User: The target is a bacterial DUF4258 domain-containing protein: MPGEATADDVEIIRKRVRQEQFLLSKHATKRMDLRARTLADIRQVILSGEVVREYPDEKPYPEYLFLGYPRGRNDPCYVVVASNDETIIVTVHDYDPEVYEPDHRTRRRTQ

The starting nanobody, numbered sequentially rather than by an antibody scheme, is: QVQLQESGGGLVQAGGSLRLSCAASGNTSHLFVMGWYRQAPGKEREFVAAISRFGSANYADSVKGRFTISRDNAKNTVYLQMNSLKPEDTAVYYCASGFGDYWGQGTQVTVSS

This is the structural model for those sequences.
């Protein structure tokens, strides 16, 4: 849900990404290859996108779900970022209509 | 490919100490955060401790003050010093790295009353 991340936490992530001070997990690299996502796409999602969910109790680091549109509104792209004293791209995924409402942001109820 | 090998598990009396080690080998370029999880029989795996490449550590509340995680980057090895052990700490302890990209096979820790 938008607005659960503090502005300070997200700005730290974006500052590090602007400065190219972040790392990719091996899983994220594999997902980028499978989905034809470039590093530029991932940077755009983090820098210009919206945090649509946060997981402040996630271990080892808090996680943040960014949503952006690298190739326009028909191309929603989700980037999971873990961040504490370093910023790490954990995974990337596409829009799944079984998980999200058509607004791309609201998670469907899991029953 | 990365391989994680745990060691140091065993049987210990309550109040005792153990030190676990996890050595990483192979292509270690993605070993940013390393840490420990544990799983007791019939329970979900739970987070224990993690340490960044820069030495920043964090712990589950249940072990804070009793366990200390440390790391030797030159050896690609992480250590978990477990003091003041309780029967509740009995579990298989797993080393993990790369935000779940790699897991060890586990080492048993048993704390007797």

Where is the site?

Expert: It spans the target's helical K26 and H27, strand residues E63, A82, I88 and V90, and loops L23 to S25, K59 to Y61 and N84 to E86. None of these binders has been made or assayed; all structures and outcomes are computed. The starting nanobody has no reliable pose.

User: If we make H30->G, V33->L, F54->R and N58->K in the binder, do we lose affinity?

Expert: Yes, predicted affinity falls. Neither version docks convincingly, so contacts cannot explain these CDR1 and CDR2 substitutions. The start remains the parent, meaning the best design so far.

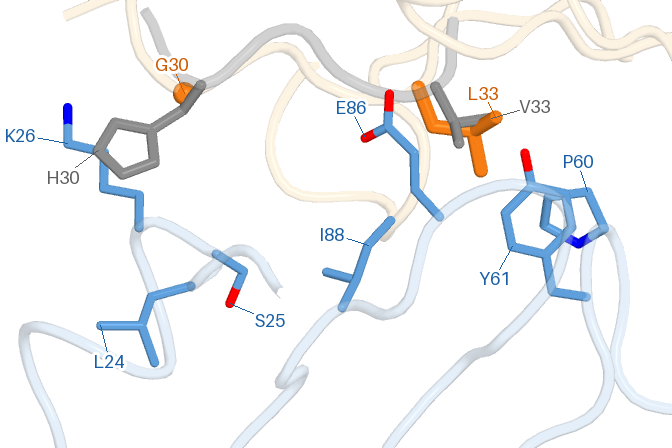
V33->L and H30->G near target K26, P60 and Y61, with old side chains gray, new ones orange and target residues blue. Here and below, any dashes link polar atoms that lie close in one sampled model; a bond that most other predictions lack is treated as absent in the text.

User: What does F32->Y do to binding?

Expert: Nothing notable; predicted binding holds about steady. Adding a hydroxyl to this CDR1 ring leaves the pose unresolved, and the parent stays.

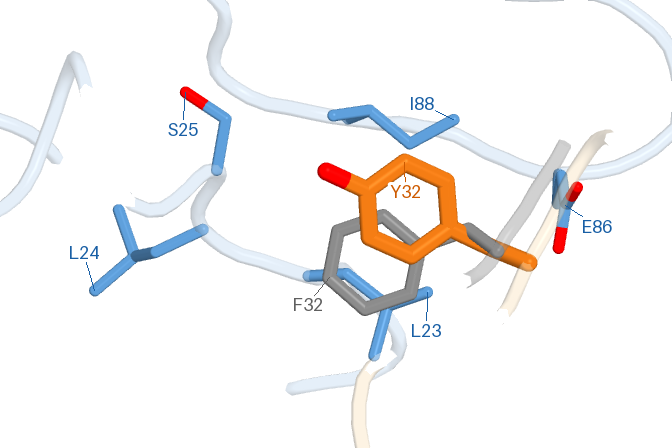
F32->Y near target L23 and I88.

User: Imagine a mutant differing only by F54->R and F99->Y. How does its affinity compare?

Expert: It is predicted to be higher, and a defined pose emerges. In CDR2, R54 lies against target D85 and hydrogen-bonds to its backbone, placing positive charge by an acidic loop. In CDR3, Y99 nestles among target P60, A82, I88 and V90 and hydrogen-bonds to the Y61 backbone. Both substitutions carry forward, though their contributions cannot be separated.

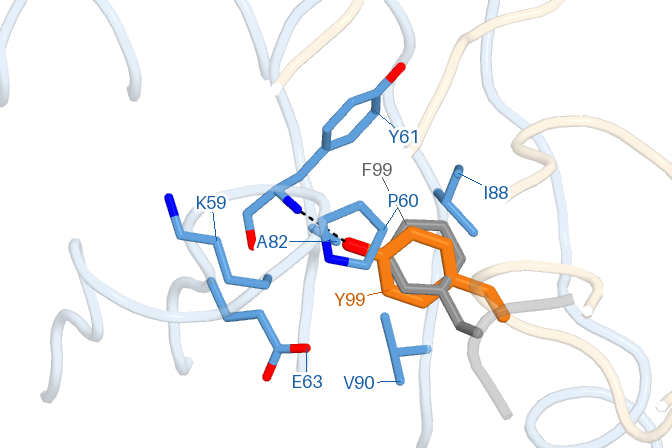
F99->Y near target P60, Y61, A82, I88 and V90.

User: If we make H30->Y, do we lose affinity?

Expert: No, we gain it in the prediction. In CDR1, histidine only grazes target L24, whereas tyrosine rests against target K26, whose long aliphatic stem plausibly suits the larger ring. Binder D101 also gains hydrogen bonds to the target backbone at K26 and H27, while binder S56 loosens from target D85. Y30 is kept.

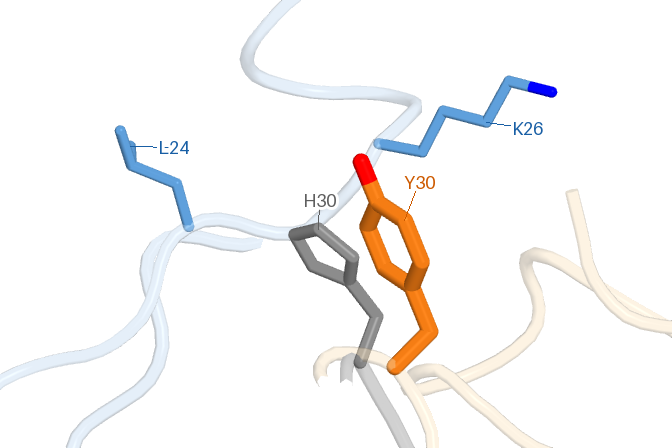
H30->Y near target L24 and K26.

User: What do Y30->K, R53->I, S56->N and Y99->F do to binding?

Expert: They greatly weaken predicted binding and leave no dependable pose. Isoleucine cannot keep R53's salt bridge to target E86, phenylalanine lacks Y99's hydroxyl, and K30 may repel target K26. Any of these could contribute. The parent stays.

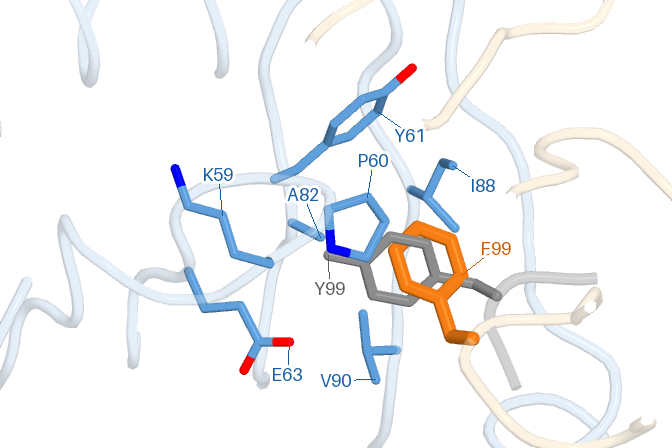
Y99->F near target P60, Y61 and I88.

User: Imagine the parent with V33->W, A50->V, R53->H and Y59->D. How does affinity compare?

Expert: Computed affinity is far lower, with the pose uncertain. Binder V33 and A50 sit against target Y61 and P60 respectively, so larger side chains may crowd that loop. Histidine is also unlikely to preserve the salt bridge to target E86. None is kept.

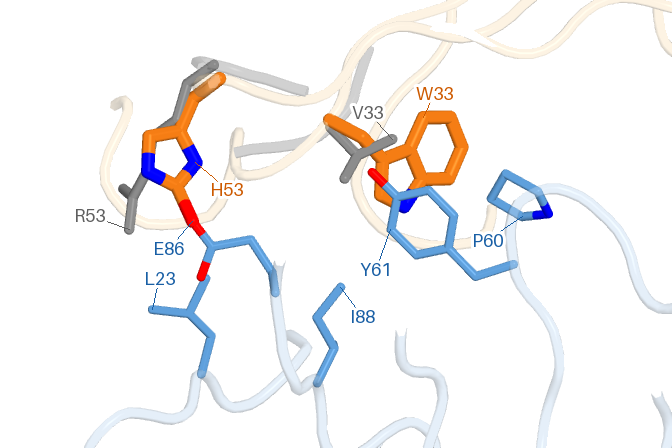
V33->W and R53->H near target Y61 and E86.

User: If we make N58->S, Y59->W and Y102->G, do we lose affinity?

Expert: No, modelled affinity rises, and this mutant becomes the parent. The contacts do not readily explain why. N58's hydrogen bond to the target P60 backbone and Y102's to target K26 disappear, and W59 makes no lasting contact. New packing may compensate, with binder Y30 against target S25 and binder R53 and R54 against target E86.

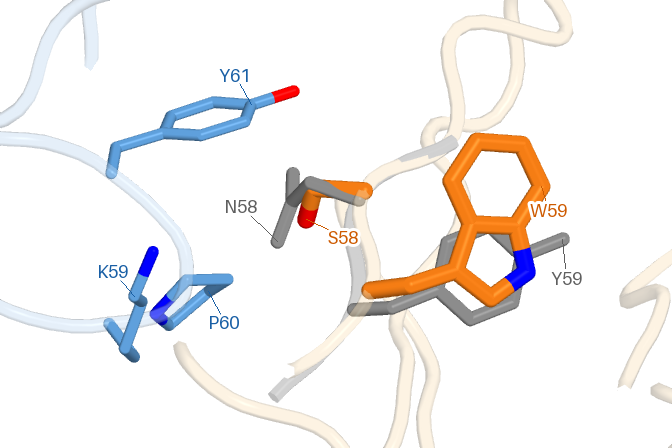
N58->S and Y59->W near target K59, P60 and Y61.

User: What does F32->L do to binding?

Expert: It sharply weakens predicted binding, so F32 stays. Both side chains touch target L23 and I88, but binder Y99 loses its contact with target S25 and its backbone hydrogen bond with target K26. Other contacts form, so the cause is unclear; the broad ring may fill this hydrophobic patch better.

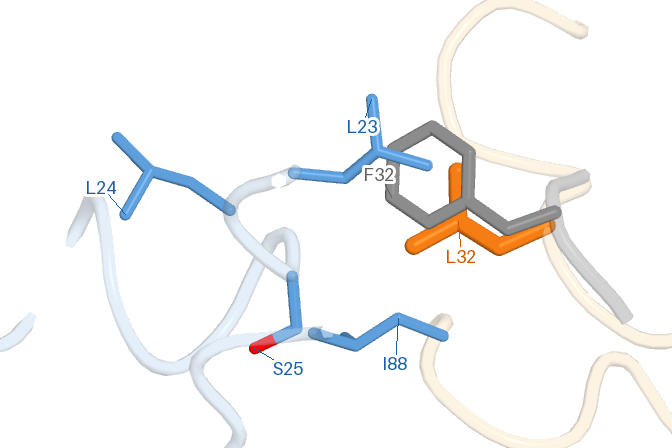
F32->L near target L23 and I88.

User: Picture a mutant with just Y30->R, S56->H and D101->Q. How does its affinity compare?

Expert: It is expected to be much lower, without a settled pose. In the parent, Y30 lies against target S25 and K26, where arginine may be repelled. S56 hydrogen-bonds to target N84, where histidine may be too bulky. Binder D101 makes only glancing contact in this parent, which stays.

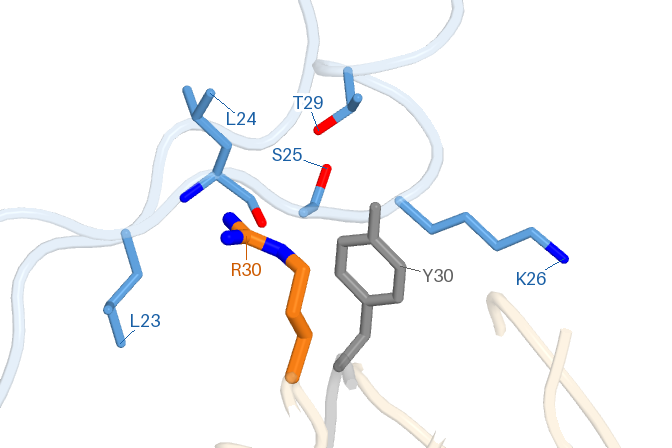
Y30->R, overlaid on the parent's pose, near target S25 and K26.

User: If we make V33->L, S58->D, W59->Y and G102->Y, do we lose affinity?

Expert: No, predicted affinity improves, and all four carry forward. L33 keeps valine's contacts with target P60 and Y61, D58 hydrogen-bonds to target N84, and Y59 just brushes target K59. Y102 both leans on and hydrogen-bonds to target K26. Binder R54 gains a salt bridge to target D85 as binder R53 loses its own to target E86. No single substitution can take the credit.

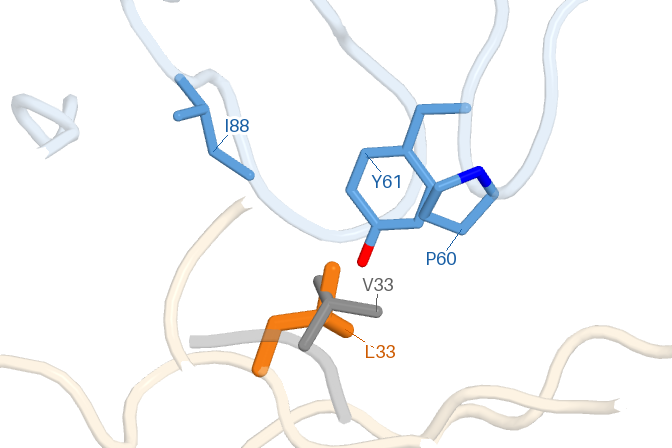
V33->L near target P60, Y61 and I88.

User: What do R54->K and Y99->N do to binding?

Expert: They weaken modelled binding severely, and no clear pose survives. The parent's R54 forms salt bridges with target D85 and E86, while Y99 fills the hydrophobic patch and hydrogen-bonds to target Y61 and E63. Asparagine is probably too small and polar there, and lysine lacks arginine's broad hydrogen-bonding group. Neither is kept.

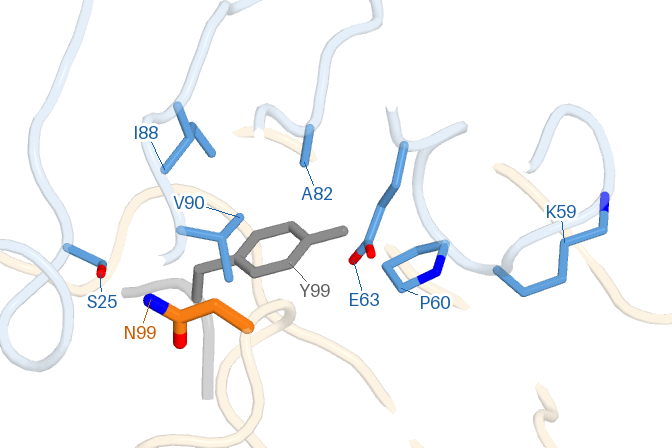
Y99->N near target P60, E63, I88 and V90.

User: Imagine changing only S52->F and Y59->V. How does affinity compare?

Expert: It is far lower by prediction, and docking becomes unreliable. In CDR2, the small S52 hydrogen-bonds to target D85; phenylalanine cannot, and may clash. Binder Y59 has little contact, making position 52 the likelier cause, though it is not isolated. The parent stays.

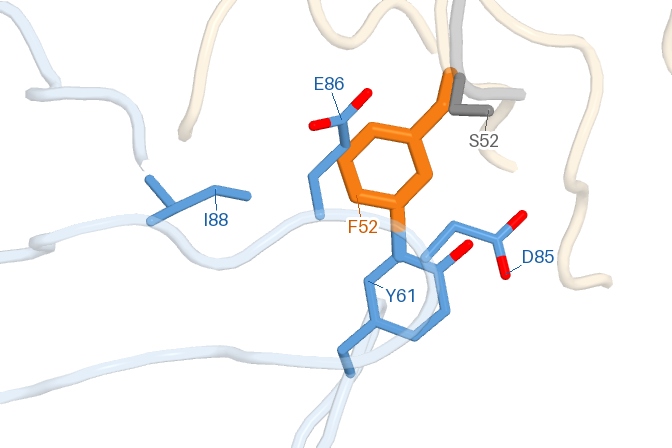
S52->F near target D85 and E86.

User: If we make R54->K and Y99->M, do we lose affinity?

Expert: Yes, predicted affinity falls steeply. M99 still touches target P60, A82, I88 and V90 but lacks the hydrogen bonds to Y61 and E63. K54 hardly reaches target D85 and E86. Preserving hydrophobicity and charge alone seems insufficient, and the parent stays.

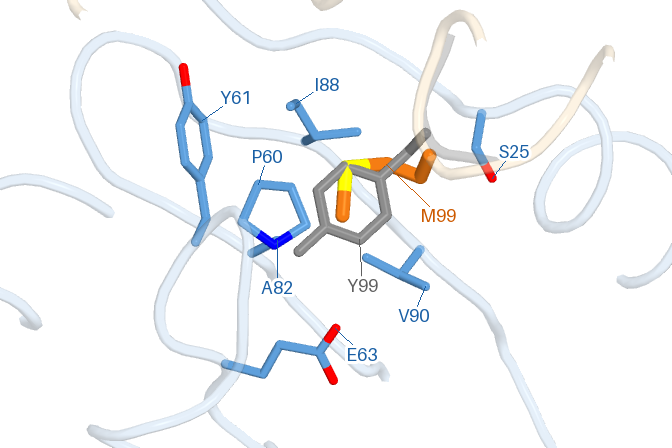
Y99->M near target Y61, E63, A82 and I88.

User: What do Y30->K, R54->Y and D101->E do to binding?

Expert: They greatly weaken computed binding, leaving the pose undetermined. K30 brings like charge toward target K26, and Y54 cannot form salt bridges. The parent's D101 hydrogen-bonds to the target backbone at K26 and H27, a spacing that glutamate may overshoot. None carries forward.

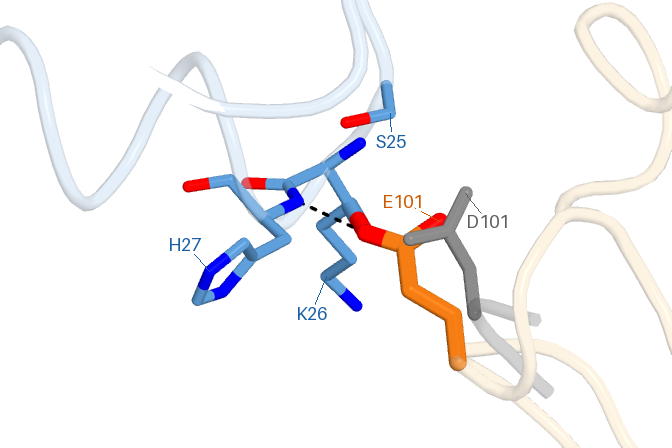
D101->E near target S25, K26 and H27.

User: Consider the parent with L33->G, Y59->R and Y99->L. How does affinity compare?

Expert: Predicted affinity is much lower, and the pose moves. G33 only skims target Y61, R59 has no stable partner, and L99 retains only target I88. Binder F47 also leaves target P60. Smaller side chains at 33 and 99 probably leave that loop poorly supported. The parent stays.

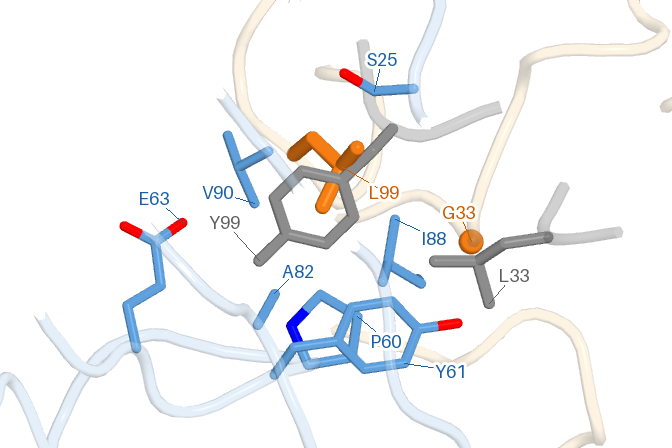
Y99->L and L33->G near target P60, Y61 and I88.

User: If we make Y30->K, D58->S and Y99->L, do we lose affinity?

Expert: Yes, a large loss is predicted, with no trustworthy pose. The mutant gives up the ring against target K26, the aspartate bonding to target N84 and the tyrosine reaching target E63. These losses may compound, and the parent stays.

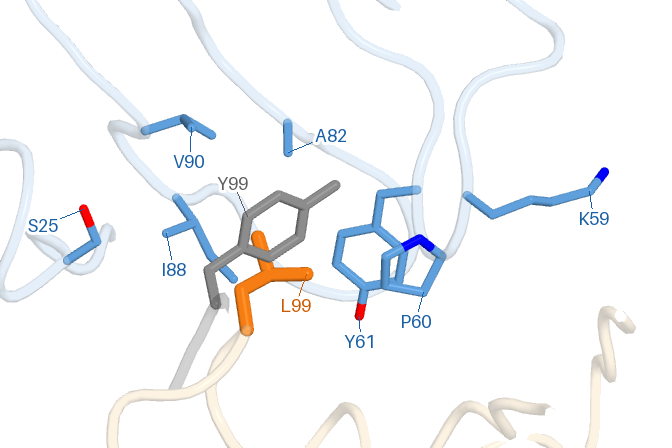
Y99->L near target P60, Y61, A82 and V90.

User: Which design is best overall?

Expert: The current parent, predicted to bind far better than the start, with a well-defined interface. It carries H30->Y, V33->L, F54->R, N58->D and F99->Y: QVQLQESGGGLVQAGGSLRLSCAASGNTSYLFLMGWYRQAPGKEREFVAAISRRGSADYADSVKGRFTISRDNAKNTVYLQMNSLKPEDTAVYYCASGYGDYWGQGTQVTVSS

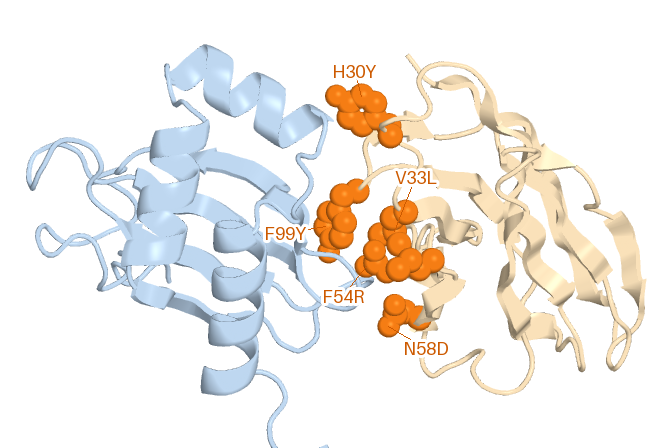
The final complex, with the target pale blue, the binder pale orange and side chains differing from the start as orange spheres.

User: What does this target want from a binder?

Expert: The predictions favor tyrosine at binder position 99, covering target P60, A82, I88 and V90 while hydrogen-bonding to Y61 and E63. Around it they favor hydrophobic packing: binder F32 against target L23 and I88, and binder L33, A50 and framework F47 along the target's P60 loop.

The target's N84 to E86 loop suits arginine at binder position 54, small polar residues at 52 and 56, and aspartate at 58. Target K26 suits tyrosines at binder positions 30 and 102, with binder D101 meeting its backbone.

The predictions disfavor leucine at 32, replacing Y99 or R54, positive charge at 30, and bulky rings at 33, 52 or 56. Only positions 30 and 32 are varied alone, so the remaining preferences are inferences from contacts and combined substitutions, as is the warning about charge at 30.